# Designing a nanobody against a helix-turn-helix protein

The target is a helix-turn-helix domain-containing protein from Rhodobacterales.

Target sequence: MADIFESNRTYLLGDPELEVLGSREKLAQWRHRNVGPAFIRIGRRIAYHGADLNAWLNARRIDPSNEAA

Starting nanobody, numbered sequentially along the chain: QVQLVESGGGVVQPGRSLRLSCAASGFTFSEAVMGWYRQAPGKQRELVAYISSRTGITRYADSVKGRFTISRDNSKNTMYLQMNSLKPEDTAVYYCARFEIGDYYKIYWGQGTQVTVSS

Predicted complex (target, then binder):
């Protein structure tokens, strides 16, 4: 297990495991602004595939030890 | 400054238990997602377990499910890993980690504590 989310799992909006990313409000703001992880609309429900969540996180990852002091 | 200090590592026989502690400072501990990683010689660092902030959701690597328990005490700014039924394959340096997810994804690491399981 190298990543926060299970790559082959689909998470529904409201699943407690998504709290790691932030609040439901933050996720909604990201979707509205098209800046968050890729998502899937299933009727009126929102889903996230674990591989997409992990890819989004890794693309934004920085090493805090390399930040200017 | 984020500081994470691990303790509780040591040398034990197979089947025994150890409890690791991670003392945290420099951030609001109660709002942070925290985890334990480990790195065995010649292997990549792997996520062992994490615990979410407010709901206390936990997730474990398959190799440790049923044997390890992650917990937190927000009043002491401390995270724990209870490791029962230890096996030689659990031998590794164990690192406390704090996840910061926002505009960027950052993982802050402690110095590590050695756990050695051998007869």

All structures and binding effects described here are computed predictions, not experimental measurements.

## Step 1

Problem: The starting nanobody is the first template. Its Arg59 touches target Met1 and hydrogen-bonds to the Asp3 and Ile4 backbone, Tyr105 meets target Ile4, Leu57 and Arg61, and Ile107 shares that arginine. Does R59E+Y105F+I107E bring stronger binding?

Solution: No, predicted binding weakens sharply, and no reliable pose emerges. Adding acidic residues near the target's acidic N-terminus may be responsible.

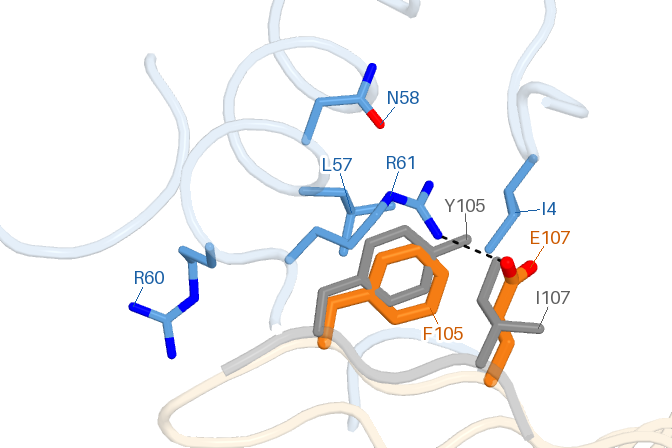
Y105F+I107E near target Ile4, Leu57 and Arg61, with old side chains gray, new ones orange and target residues blue. Only one of the repeated predictions is pictured each time, with dashes for its possible hydrogen bonds; some don't hold up in repeat predictions, and the text doesn't count them.

## Step 2

Problem: Binder Val33 and Tyr50 touch target Val20, while Tyr50 and Tyr105 touch target Ile4. Is binding gained or reduced with V33F+Y50M+Y105Q?

Solution: Greatly reduced, by prediction. The binder's placement becomes uncertain, perhaps partly because methionine cannot replace Tyr50's hydrogen bond to the target backbone.

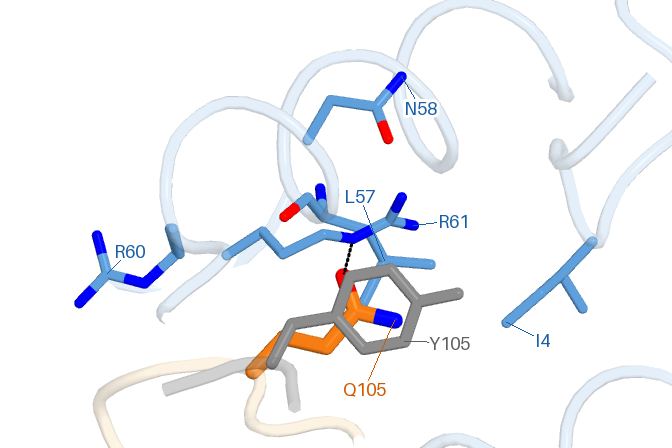
Y105Q beside target Ile4, Leu57 and Arg61.

## Step 3

Problem: Binder Arg59 holds the target's N-terminus, Asp103's backbone bonds to target Arg60, and Tyr104 touches target Ile62. Would R59F+D103I+Y104I strengthen the grip?

Solution: No, the modelled grip is far weaker, without a dependable pose. Losing Arg59's hydrogen bonds is one possible cause.

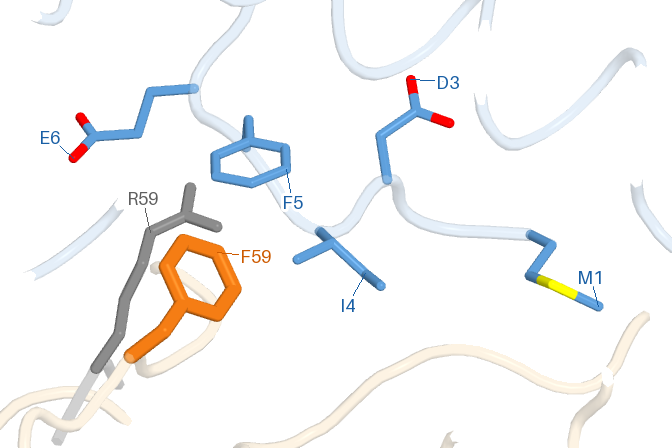
R59F beside target Met1, Asp3 and Ile4.

## Step 4

Problem: In CDR3, Ile101 touches target Val20, Leu21 and Leu57, Tyr105 lies against target Ile4, and Lys106 forms a salt bridge with target Glu67. Does binding get worse or better with I101V+Y105F+K106Y?

Solution: Better, the prediction says, so this becomes the template. Val101 contacts target Leu21, Trp56 and Leu57, and its backbone bonds to target Lys26. Phe105 keeps its predecessor's contacts, while Tyr106 retains target Ile62 and Pro64 without the salt bridge. A snugger hydrophobic fit may explain the joint gain.

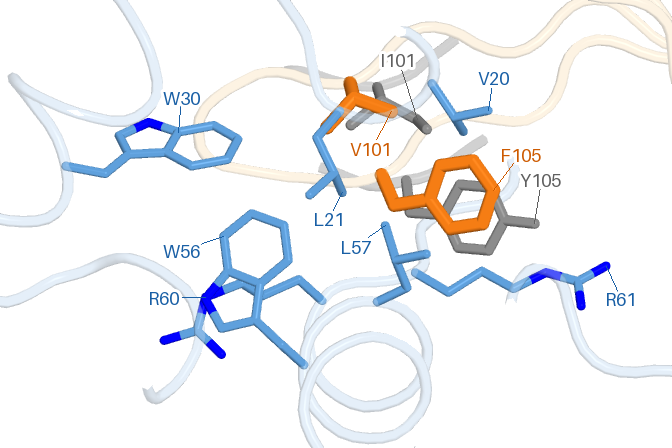
Y105F+I101V near target Leu21, Trp56 and Leu57.

## Step 5

Problem: Binder Thr55 hydrogen-bonds to target Pro16 and Glu19, Tyr104 touches target Arg60 and Ile62, and Phe105 touches target Ile4. Is T55H+Y104L+F105Y worth pursuing?

Solution: No, it is predicted to bind worse. His55 loses the bond to target Pro16, Leu104 leaves target Arg60, and Tyr105 leaves target Ile4. These losses probably add up.

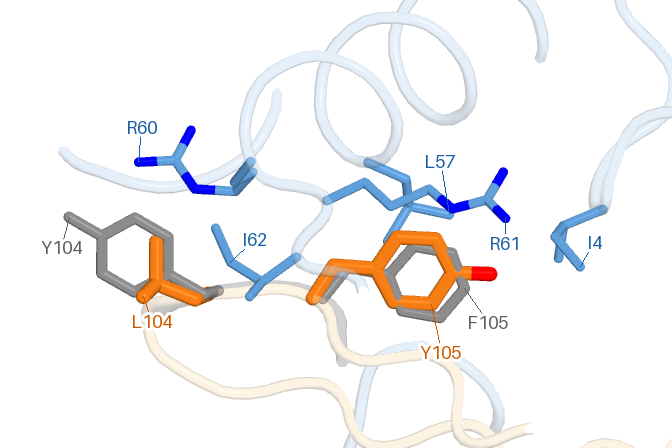
F105Y+Y104L near target Ile4, Arg60 and Ile62.

## Step 6

Problem: Binder Arg59 bonds to the target's Asp3 and Ile4 backbone, and Phe105 rests on target Ile4, Leu57 and Arg61. Does R59F+F105S bind more strongly than the template?

Solution: No, computed binding falls steeply, with no convincing arrangement of the complex. Both mutations probably loosen the hold around target Ile4.

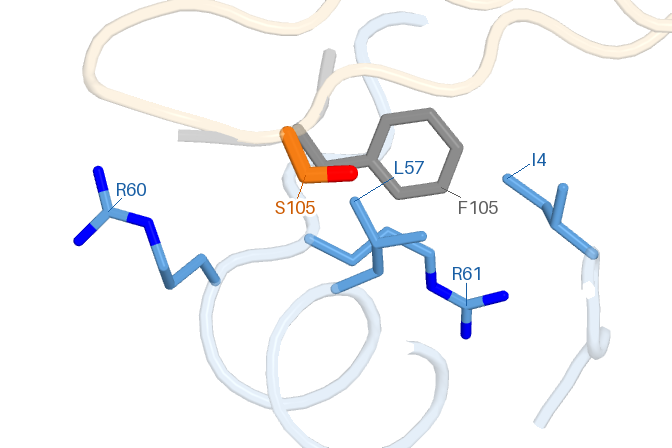
F105S beside target Ile4, Leu57 and Arg61.

## Step 7

Problem: Binder Ser52 hydrogen-bonds to target Glu19, and Tyr106 covers target Ile62 and Pro64. Is binding gained or reduced with S52K+Y106I?

Solution: Much reduced in the prediction, which leaves the pose unresolved. Despite its complementary charge, lysine may be too long to replace serine here.

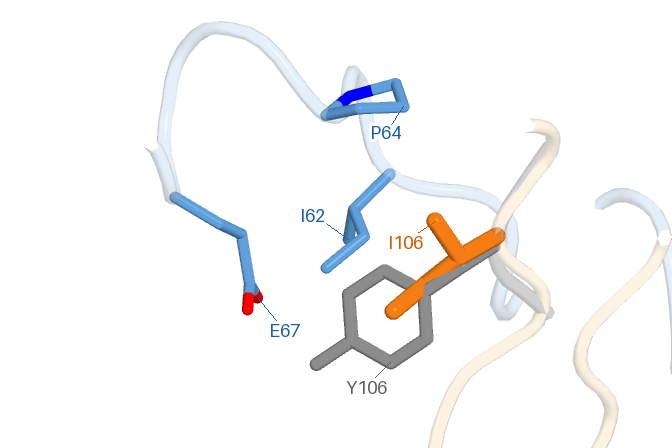
Y106I beside target Ile62, Pro64 and Glu67.

## Step 8

Problem: Val33 in CDR1 touches target Val20, and Ser52 in CDR2 bonds to target Glu19. Would V33T+S52T tighten the grip?

Solution: Yes, predicted binding strengthens, and both mutations join the template. Thr33 only grazes the target, while Thr52 keeps the hydrogen bond and also nestles against target Glu19. Threonine's extra methyl group plausibly adds packing without sacrificing the hydroxyl, though either mutation could contribute.

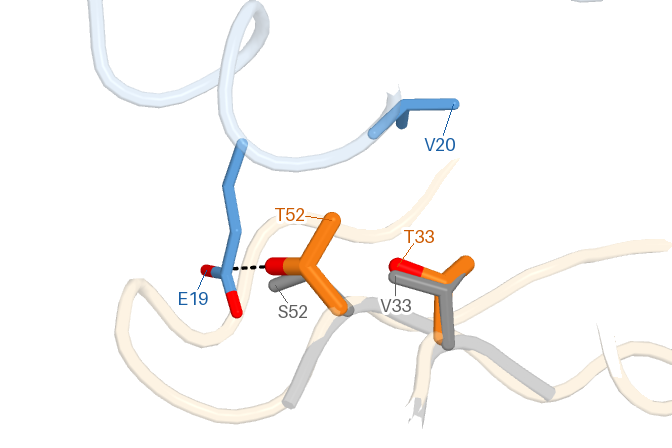
S52T+V33T beside target Glu19 and Val20.

## Step 9

Problem: Binder Tyr50 lies against target Ile4 and Val20, and Phe105 also meets target Ile4. Is Y50R+F105W worth pursuing?

Solution: No, modelled binding is worse. Trp105 preserves the existing contacts. Arg50 keeps the backbone bond to target Ile4 and gains a salt bridge with target Glu17, but loses the ring's hydrophobic packing, which may matter more.

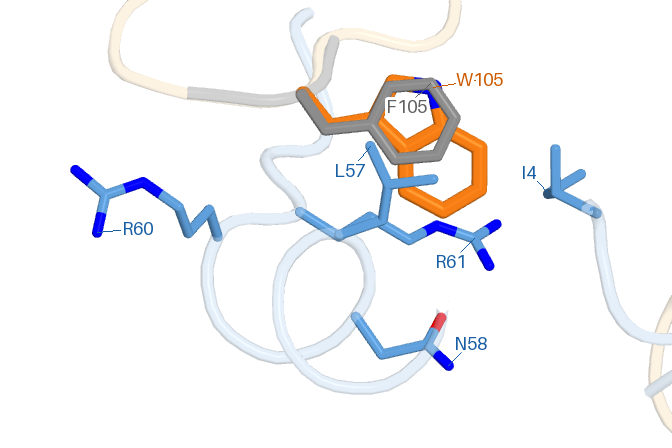
F105W beside target Ile4, Leu57 and Arg61.

## Step 10

Problem: Binder Thr33 and Gly56 skim target Glu19, while Thr55 bonds to target Pro16 and Glu19. Does T33V+T55I+G56R bring stronger binding?

Solution: No, predicted binding weakens. Val33 remains peripheral, and Arg56 finds no stable partner. Ile55 lacks threonine's hydroxyl and loses its side-chain hydrogen bonding, a likely cost.

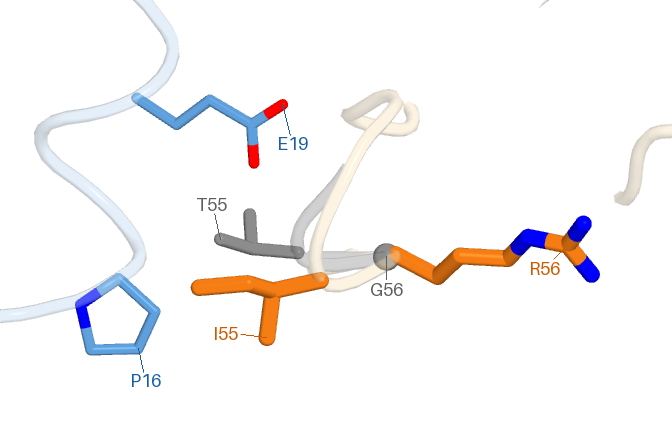
T55I+G56R beside target Pro16 and Glu19.

## Step 11

Problem: Binder Thr52 bonds to target Glu19, while Phe105 and Ile107 both touch target Arg61. Is binding gained or reduced with T52H+F105E+I107W?

Solution: Heavily reduced, as computed, with no trustworthy pose. Crowding at position 52 or a charge among the hydrophobic neighbours of position 105 could be responsible.

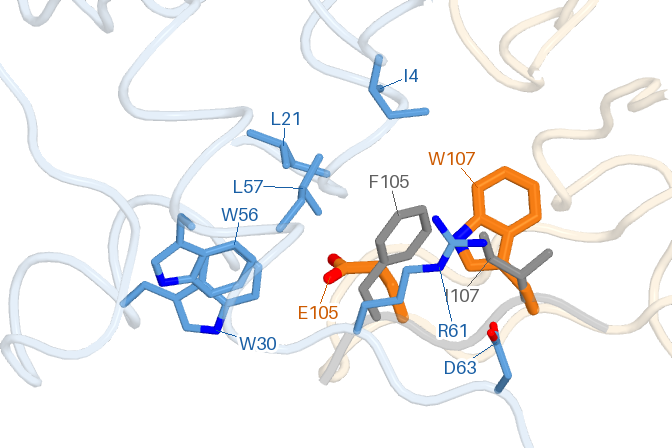
F105E+I107W, superimposed on the template's pose, near target Ile4, Leu57 and Arg61.

## Step 12

Problem: Binder Phe105 contacts target Ile4, Leu57 and Arg61, and Tyr106 contacts target Ile62 and Pro64. Would F105W+Y106R strengthen the grip?

Solution: No, predicted binding stays roughly level, and the template stands. Trp105 keeps the same partners, while Arg106 retains only target Ile62. Position 105 apparently tolerates a larger ring.

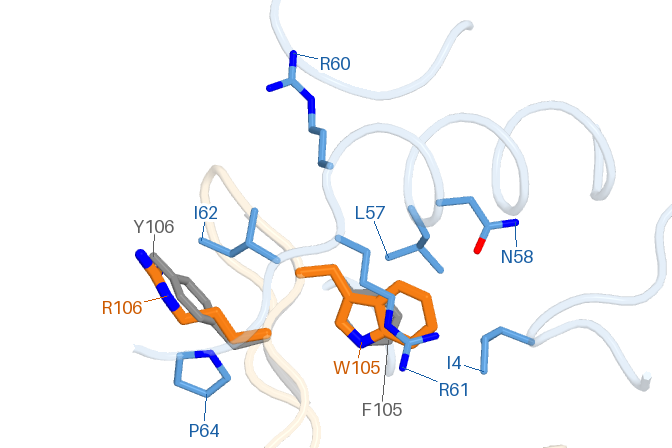
F105W+Y106R near target Ile4, Leu57, Ile62 and Pro64.

## Step 13

Problem: In CDR2, Ser53's backbone bonds to target Glu19, Gly56 brushes that glutamate, and Ile57 touches target Pro16 and Glu17. Does binding get worse or better with S53A+G56L+I57A?

Solution: Better, by prediction, making this the template. The mutated positions keep their contacts, and binder Tyr108 loses target Pro64, so the contacts do not explain the gain.

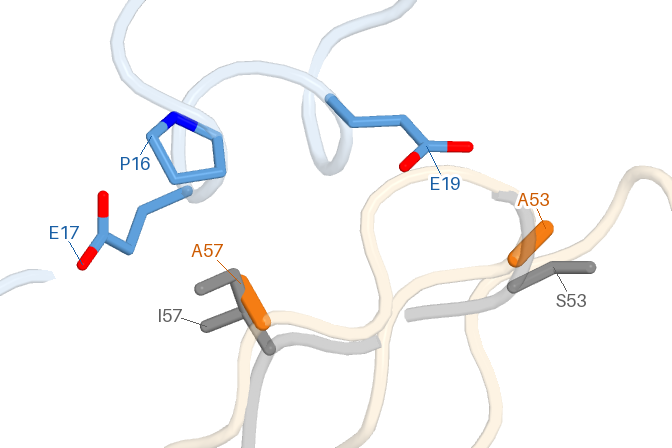
I57A+S53A beside target Pro16, Glu17 and Glu19.

## Step 14

Problem: Binder Arg59 bonds to target Asp3 and Ile4 and pairs with target Glu6, while Phe105 rests on target Ile4, Leu57 and Arg61. Is R59K+F105A worth pursuing?

Solution: No, it is expected to bind far worse. Lys59 loses the salt bridge and the bond to target Ile4. Ala105 keeps only its backbone bonds to target Arg60 and Ile62. Preserving charge and backbone pairing seems insufficient.

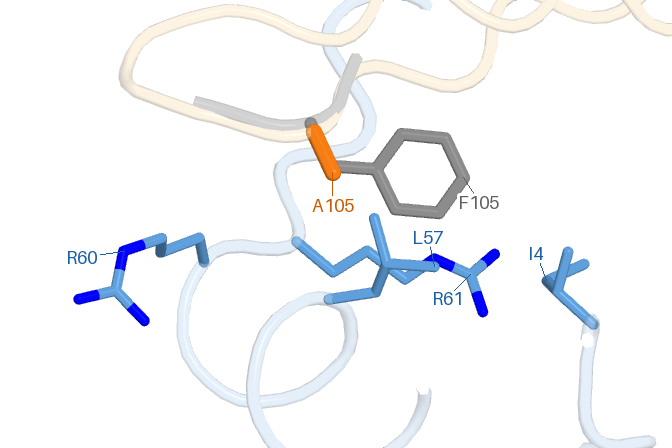
F105A beside target Ile4, Leu57 and Arg61.

## Step 15

Problem: Binder Thr33 grazes target Glu19 and Val20, Val101 meets target Leu21, Trp56 and Leu57, and Phe105 touches target Ile4. Does T33I+V101I+F105Y bring stronger binding?

Solution: No, modelled binding weakens greatly. Ile33 makes firmer contact, but Ile101 trades target Leu21, Trp56 and Lys26 for Val20, and Tyr105 loses target Ile4. The added bulk may disturb how CDR3 sits.

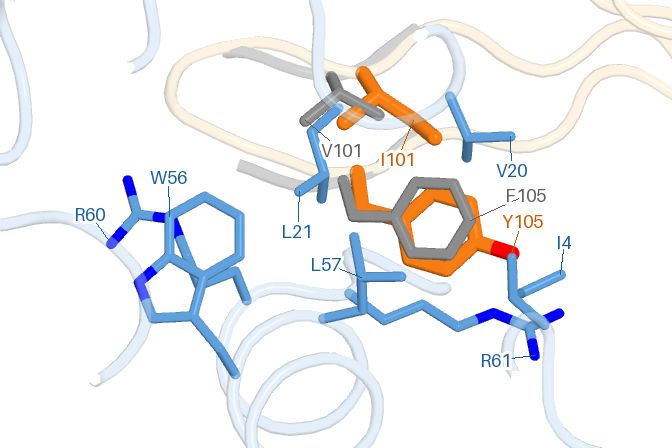
F105Y+V101I near target Ile4, Leu21 and Trp56.

## Step 16

Problem: Binder Arg54 contacts target Glu19, and Phe105 covers target Ile4, Leu57 and Arg61. Is binding gained or reduced with R54N+F105E?

Solution: Sharply reduced, the prediction says. Asn54 adds a hydrogen bond to target Glu19, and Glu105 forms a salt bridge with target Arg61 but leaves Ile4. The new polar contacts probably cannot repay placing a charge on a hydrophobic patch.

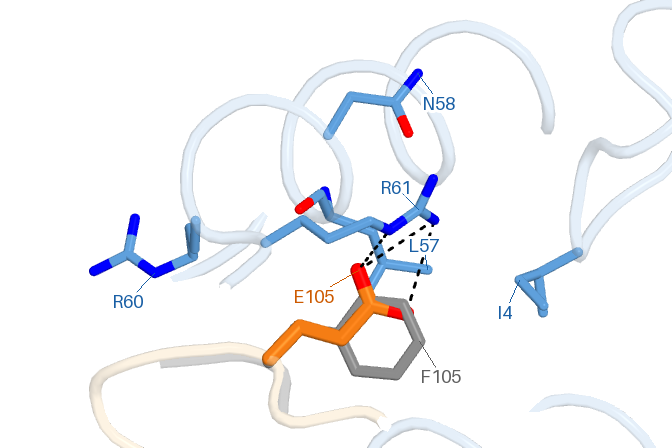
F105E beside target Ile4, Leu57 and Arg61.

## Step 17

Problem: Binder Tyr50 and Phe105 both contact target Ile4, and Thr55 bonds to target Pro16 and Glu19. Would Y50L+T55L+F105I tighten the grip?

Solution: No, the predicted grip weakens. Leu50 loses its hydrogen bond and target Val20, Leu55 bonds only through its backbone, and Ile105 misses target Ile4. Hydrophobicity alone seems a poor substitute for rings and hydroxyls.

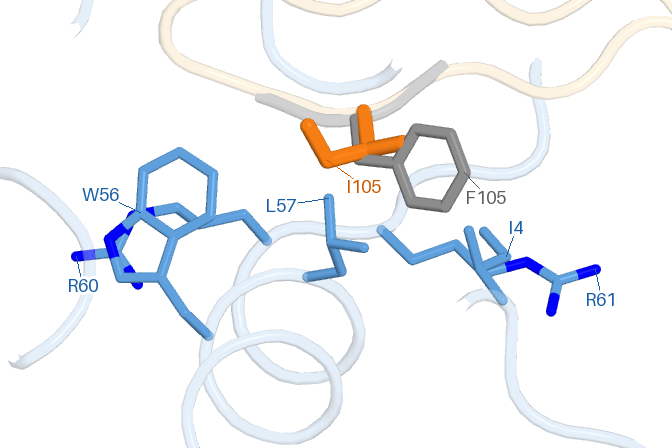
F105I beside target Ile4, Leu57 and Arg60.

## Step 18

Problem: Binder Thr52 and Thr55 bond to target Glu19, and Ile107 leans on target Arg61. Does binding get worse or better with T52S+T55S+I107E?

Solution: Far worse, as computed. Ser52 keeps its contacts and Glu107 forms a salt bridge with target Arg61, but Ser55 loses the bond to target Pro16, and Ala53 its bond to target Glu19. A looser CDR2 and lost packing at position 107 may both contribute.

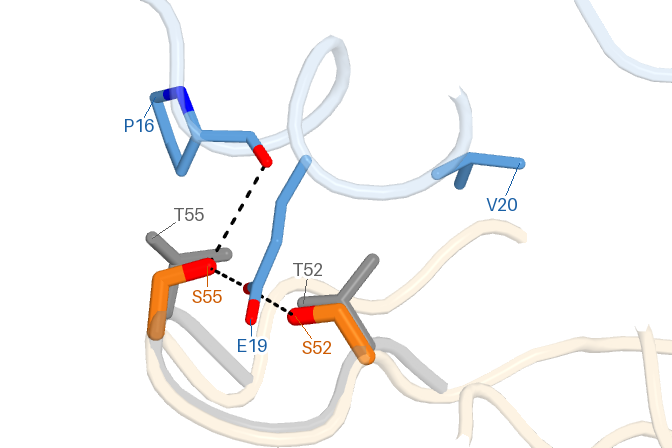
T55S+T52S beside target Pro16, Glu19 and Val20.

## What this target wants

The best design comes from step 13. It carries V33T+S52T+S53A+G56L+I57A+I101V+Y105F+K106Y and is predicted to bind far better than the start.

Final sequence: QVQLVESGGGVVQPGRSLRLSCAASGFTFSEATMGWYRQAPGKQRELVAYITARTLATRYADSVKGRFTISRDNSKNTMYLQMNSLKPEDTAVYYCARFEVGDYFYIYWGQGTQVTVSS

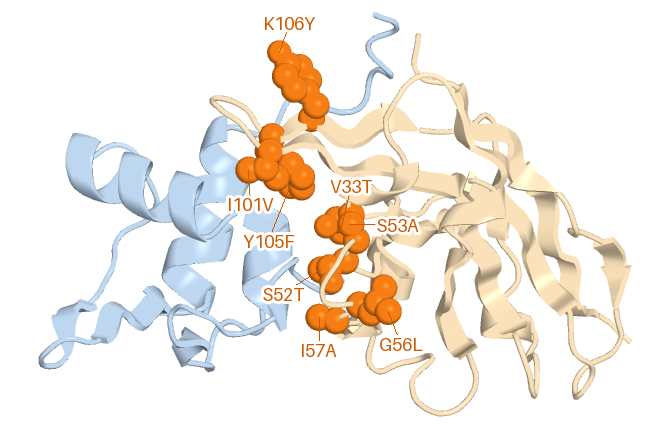
The final complex, with the target pale blue, the binder pale orange and mutated side chains as orange spheres.

Because the mutations come in groups, preferences at single positions remain inferences. In CDR3, the predictions favor a compact valine at 101 against target Leu21, Trp56 and Leu57. At 105 they favor phenylalanine, with tryptophan apparently tolerated. The ring covers target Ile4, Leu57 and Arg61 while the backbone pairs with target Arg60 and Ile62. Binder Tyr104, Tyr106 and Ile107 extend this packing.

In CDR2, the predictions favor threonines at 52 and 55, whose hydroxyls join the loop's backbone in holding target Glu19. They also favor keeping Tyr50 and Arg59, which hydrogen-bond to the target's N-terminal backbone.

The predictions disfavor variants that replace Arg59, put bulky residues at 52, remove the hydroxyl at 55, or make 105 small or charged. They also weigh against trading hydrophobic packing at 50, 105 or 107 for a salt bridge.